# Fitting a nanobody to a Pseudomonas antitoxin domain

The nanobody covers a surface where two helical stretches and their adjoining loops present aromatic and aliphatic side chains, bordered by arginines. This surface belongs to the target, an antitoxin Xre/MbcA/ParS-like toxin-binding domain-containing protein from Pseudomonas. Every structure and every effect on binding described here comes from computation, with no experiment behind it.

Target sequence: MAKNANHWEQEAQRTLRVVETMDYATSVFGNRGLAARWMHQPARGLNRRTPIELVLTDRDGCEAVLNYLGRIEYGVYC

Starting nanobody: QVQLQESGGGLVQAGGSLRLSCAASGSTSSILLTDWDRQAPGKQRELVATIFRDGSTDYADSVKGRFTISRDNAKNTVYLQMNSLKPEDTAVYYCNALLPEGETDFKTYWGQGTQVTVSS

This is the structural model for those sequences.
Amino acid sequence: MAKNANHWEQEAQRTLRVVETMDYATSVFGNRGLAARWMHQPARGLNRRTPIELVLTDRDGCEAVLNYLGRIEYGVYC
Amino acid sequence: QVQLQESGGGLVQAGGSLRLSCAASGSTSSILLTDWDRQAPGKQRELVATIFRDGSTDYADSVKGRFTISRDNAKNTVYLQMNSLKPEDTAVYYCNALLPEGETDFKTYWGQGTQVTVSS
């Protein structure tokens, strides 16, 4: 029971990190399709690891992805 | 869809300086980041510098303190100021830009490259 509860807590934390980063990526890119694509492809600025891999690893990986998204935030010049 | 054109390469003596330009045309407002890469004969292409949409920058260790990437948004041009040049900096320098492509993909657009030759 305790072992199963700890497993579910770790899965819940990973799920929350994924939801947080997908929501932000969707806001940055303007659509969920681009966000999903970006999350699953290697990025040169993340040492060629995929954003999803980093997010699933730990909180530090998630923060690196969030920081990267802030630097590339998609927008329209007005 | 963008087109990139590099200029400013040439022959310079060690210790000298050059400024490279990367002029962009087309859907330039969609550029998420711009890189400078370089490729020396017989070597793999390496990332030299990046400027992000928010203006922040990253550099390869081999060029930190000597090279500066910058951007003039009014001219849609990214620059690479190269100071204290060494023979090891000899390479073809390429600019490239990352953009969204449609609703589900990304594409990197490359310039044709400009030769930099540093003589000893």

Residues are numbered sequentially along each chain, not by an antibody scheme. At the start, the binder's CDR2 loop lies along target R71 to G75, its CDR3 covers target F29, L34, R37 and W38, and binder D35 and D37 form salt bridges with target R44. Each candidate is made from, and compared with, the best design so far, called the parent sequence.

## The binding loops and the two target helices

What does S29T do in CDR1?

Prediction: The ranking is essentially unchanged, so the parent sequence stays. Binder S29 only grazes target Y77, and threonine makes no lasting contact. This position seems to contribute little.

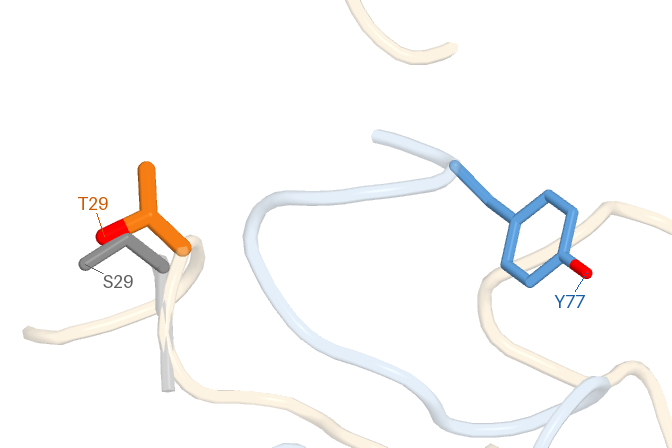
S29T near target Y77, with the old side chain in gray, the new one in orange and target residues in blue. In every panel, a dashed line is a polar contact in that particular model; the description keeps to bonds found in a majority of the models.

How does R53M fare in CDR2?

Prediction: It is predicted to diminish binding sharply and is dropped. Binder R53 lies against target I72, Y74 and G75 and hydrogen-bonds to the backbone at R71 and E73. Methionine offers length without charge or side-chain hydrogen-bond donors, which may matter here, but the variant cannot be placed reliably enough to tell.

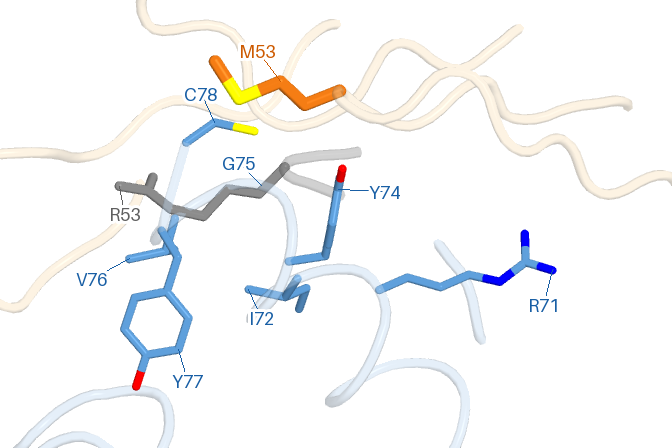
R53M beside the target stretch from R71 to C78.

What follows from D54S+L98F, in CDR2 and CDR3?

Prediction: The modelled interface improves, and this candidate becomes the parent sequence. Binder D54 engages only target R71, whereas S54 hydrogen-bonds to the backbone of R71, I72 and G75 and rests against E73 and Y74. Binder F98 reaches target W38, where leucine has no lasting contact. Binder R53 also gains a salt bridge with target E73, and binder L32 meets target F29.

A small polar residue plausibly suits the exposed backbone at a helix end, and an aromatic ring suits tryptophan, but neither substitution can be credited alone.

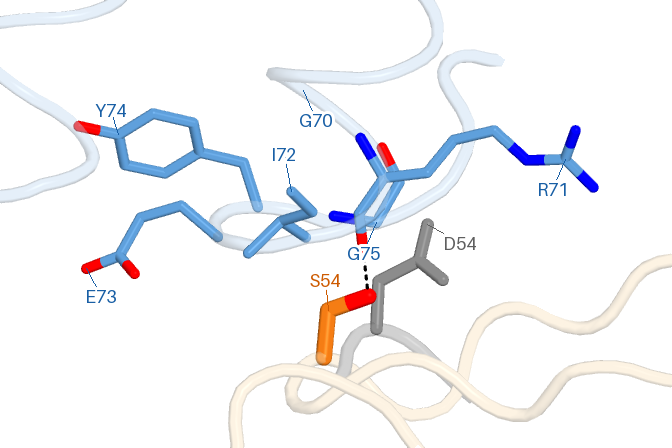
D54S beside target G70 to G75.

What happens with E103Y in CDR3?

Prediction: This candidate ranks lower and is set aside. Both residues merely brush target N31, G33 and L34, so local contacts do not explain the result. Farther away, the bridge from binder R53 to target E73 disappears, as do the bonds from binder S54 to target I72 and G75.

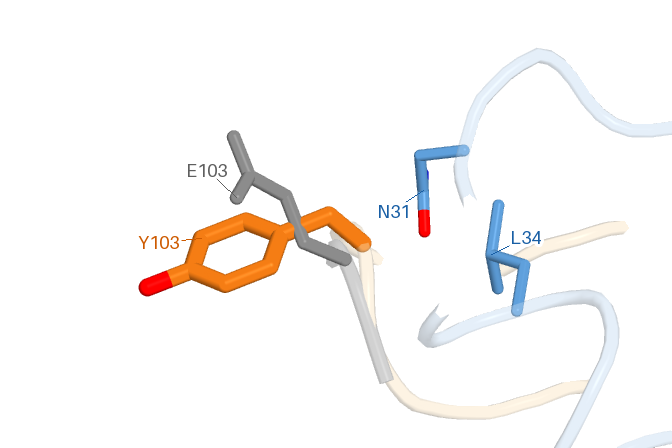
E103Y near target N31 and L34.

## The target helix ending near R71

How does CDR2 respond to S54K?

Prediction: The substitution is predicted to destabilize the complex, so serine stays. Lysine lies along target R71 to Y74 and bonds to the backbone of R71 and E73, but lacks serine's bonds to I72 and G75. Binder R53 also loses its salt bridge. A long side chain seems a poorer fit at this helix end.

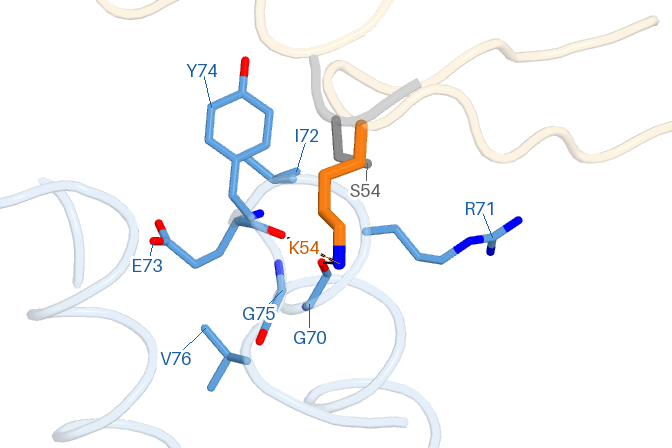
S54K beside target G70 to V76.

What is the effect of D58N, also in CDR2?

Prediction: The candidate ranks far lower and is discarded. Binder D58 forms a salt bridge with target R71. Asparagine has nearly the same shape without the charge, which suggests that the charge matters, although the variant's placement is too uncertain to show new contacts.

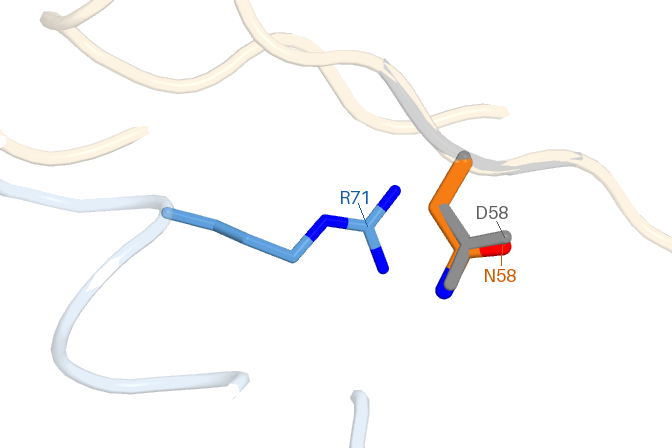
D58N and target R71, with the variant laid onto the earlier design's pose.

What about D58E+F106H, spanning CDR2 and CDR3?

Prediction: The modelled interface deteriorates severely, and the parent sequence stands. The binder shifts: E58 meets target M1 instead of R71, while H106 skims target V18, H40 and I52, having left the F29, L34, R37 and W38 patch that phenylalanine covers. A longer acid may misalign the salt bridge, and a more polar ring may suit the patch poorly, but their effects cannot be separated.

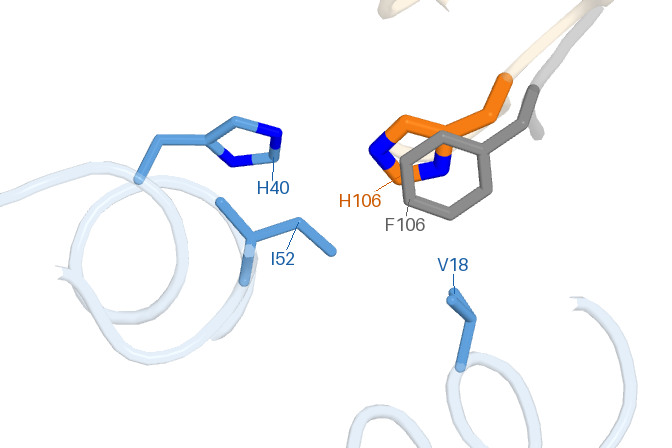
F106H near target V18, H40 and I52, with the old binder laid onto the new pose.

## The hydrophobic surface at target W38, Y68 and I72

What does F98Y change in CDR3?

Prediction: Predicted binding holds about level, and phenylalanine is retained. Tyrosine touches target W38 more lightly than phenylalanine does, and its added hydroxyl brings no evident benefit.

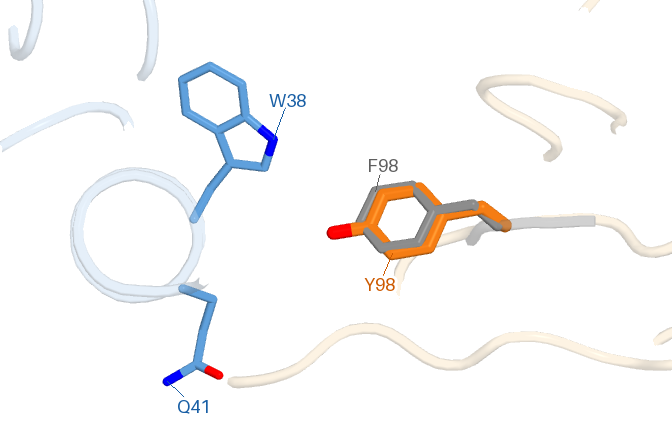
F98Y near target W38 and Q41.

How does L33I play out in CDR1?

Prediction: It is predicted to boost binding and joins the parent sequence. Leucine hardly reaches target Y68, while isoleucine sits against both Y68 and I72. Binder N96 also gains a hydrogen bond to target R44. Since these side chains are isomers, the gain probably reflects shape, with branching nearer the backbone fitting this surface better.

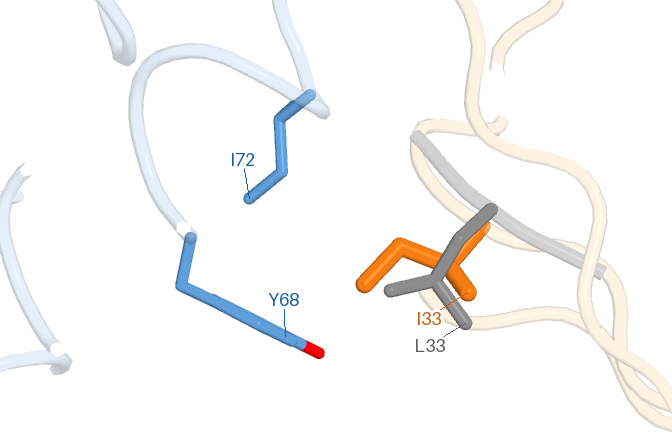
L33I with target Y68 and I72.

## The polar borders around target R71 and R37

What comes of D58N+L99K, in CDR2 and CDR3?

Prediction: The pair is predicted to destabilize the complex greatly and is not kept. Binder N58 retains only a glancing contact with target R71 in place of the salt bridge, and binder R53 loses its bridge to target E73. Neither leucine nor lysine at binder position 99 steadily touches the target. The result agrees with D58N alone, though K99 may contribute.

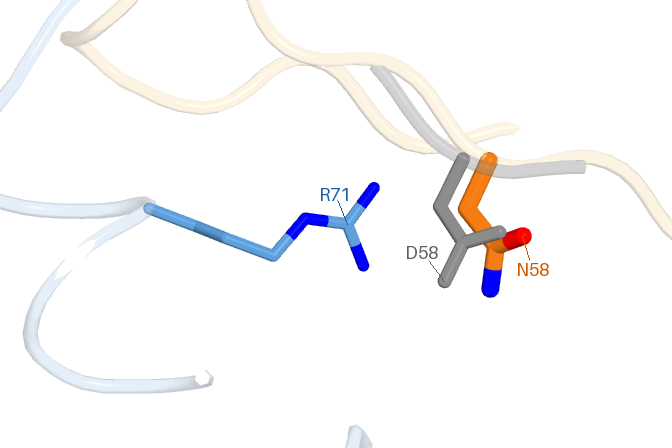
D58N beside target R71.

Where does S54M in CDR2 rank?

Prediction: It ranks lower, so S54 remains. Methionine lies against target R71 to Y74 but gives up the bonds to the backbone of I72 and G75. Lysine does the same, which suggests that bulk and lost hydrogen bonds, more than charge, underlie both results.

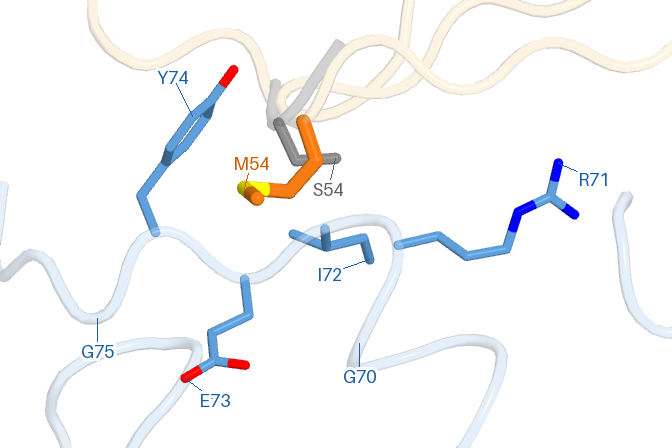
S54M beside target G70 to G75.

What does T104S do in CDR3?

Prediction: The modelled interface is about as good as before, and threonine stays. Binder T104 brushes target L34 and R37, and serine brushes these and G33. At such a loose contact, a methyl group appears to matter little.

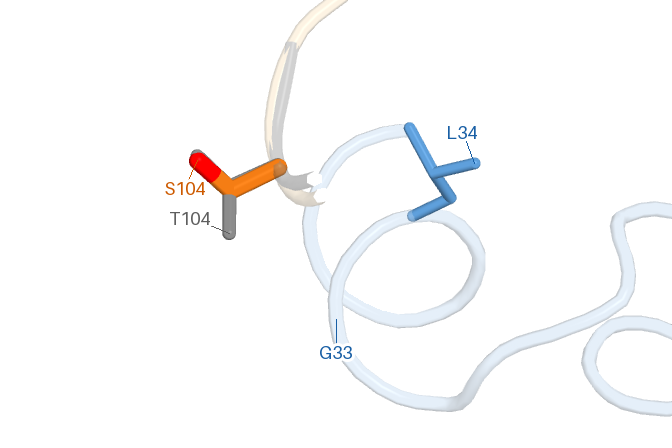
T104S near target G33 and L34.

How does S56K fare in CDR2?

Prediction: It is predicted to diminish binding and is left behind. Serine's hydrogen bond to target R71 gives way to simple packing. Binder R53 also loses its salt bridge, and binder S54 its bond to target I72. A positive charge beside the target's arginine may unsettle the loop.

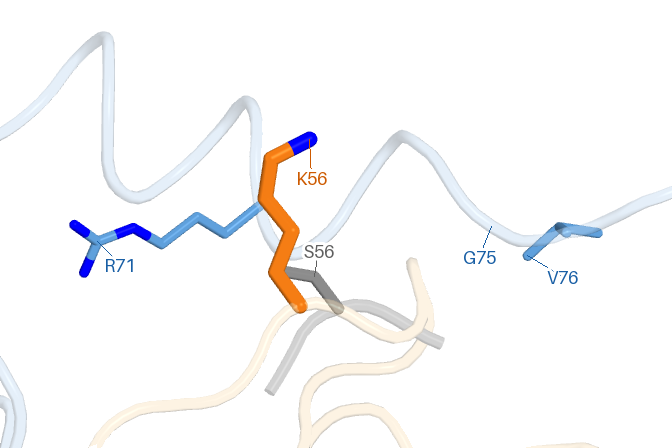
S56K near target R71, G75 and V76.

## The hydrophobic centre and its rim

What follows from I33A+F98N, in CDR1 and CDR3?

Prediction: This candidate ranks far lower and is rejected. Binder A33 no longer reaches target Y68 or I72, and binder N98 loses target W38. The bond from binder N96 to target R44 also goes. Lost hydrophobic contact is the likely cause, though each substitution's share is unknown.

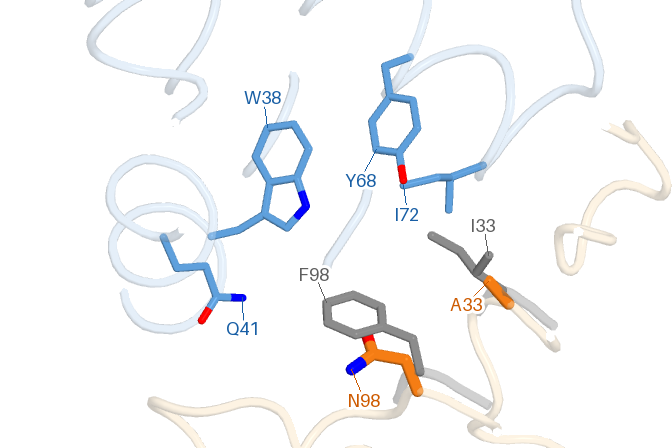
I33A+F98N with target W38, Q41, Y68 and I72.

What is the effect of R53V+D105Q, in CDR2 and CDR3?

Prediction: The modelled interface deteriorates markedly, and neither substitution is carried forward. Binder V53 rests on target I72 and Y74 but cannot form arginine's salt bridge with E73. Binder Q105 only grazes target L34, whereas aspartate pairs with target R37. Binder S54 loses backbone bonds too. Removing either charge pair, or both, could account for the drop.

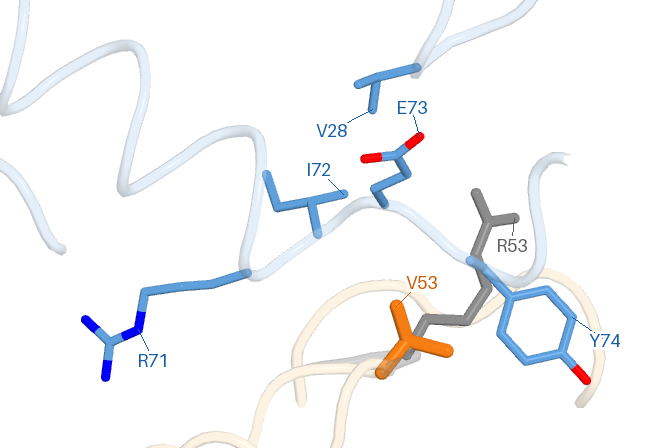
R53V near target V28 and R71 to Y74.

What happens with S56Y in CDR2?

Prediction: The ranking scarcely moves, and the parent sequence is kept. Tyrosine trades serine's hydrogen bond to target R71 for packing against R71 and G75, while binder T57 loses its bond to R71. The gains may offset the losses. Size alone therefore seems unlikely to explain the result for lysine here.

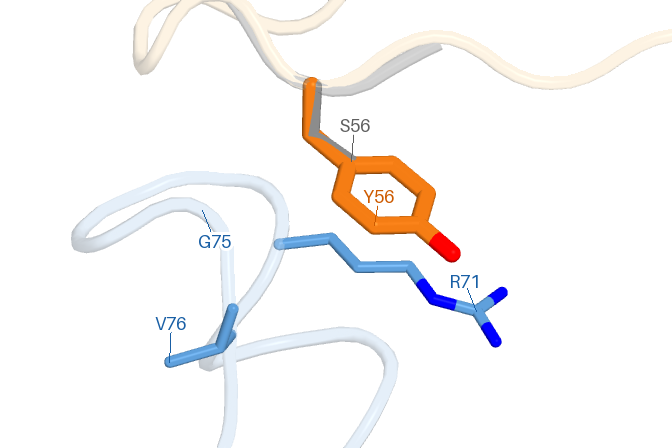
S56Y near target R71, G75 and V76.

## The whole interface

The best design carries L33I+D54S+L98F. It ranks far higher than the starting nanobody, and its interface is predicted with confidence.

Final nanobody: QVQLQESGGGLVQAGGSLRLSCAASGSTSSILITDWDRQAPGKQRELVATIFRSGSTDYADSVKGRFTISRDNAKNTVYLQMNSLKPEDTAVYYCNAFLPEGETDFKTYWGQGTQVTVSS

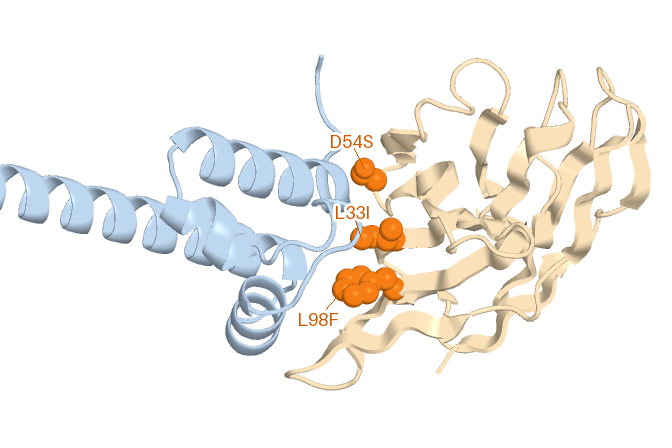
The final complex, with the target in pale blue, the binder in pale orange and the side chains of L33I+D54S+L98F as orange spheres.

The predictions favor well-fitted hydrophobic side chains at the centre: binder I33 and F52 against target Y68 and I72, an aromatic ring at binder position 98 beside target W38, and binder F106 over target F29, L34, R37 and W38.

Around that centre, they favor complementary charges, most clearly binder D58 with target R71 and binder R53 with target E73. Binder D105 pairs with target R37, and binder D35 and D37 with target R44, although none of these is tested alone. At binder position 54, they favor a small, polar serine that bonds to the target's backbone.

Changes that the predictions advise against in the binder include neutralizing position 53 or 58, placing a long side chain at 54, lysine at 56 or tyrosine at 103, and stripping hydrophobic bulk from 33 and 98 together. Conservative substitutions at the peripheral positions 29 and 104 are expected to change little.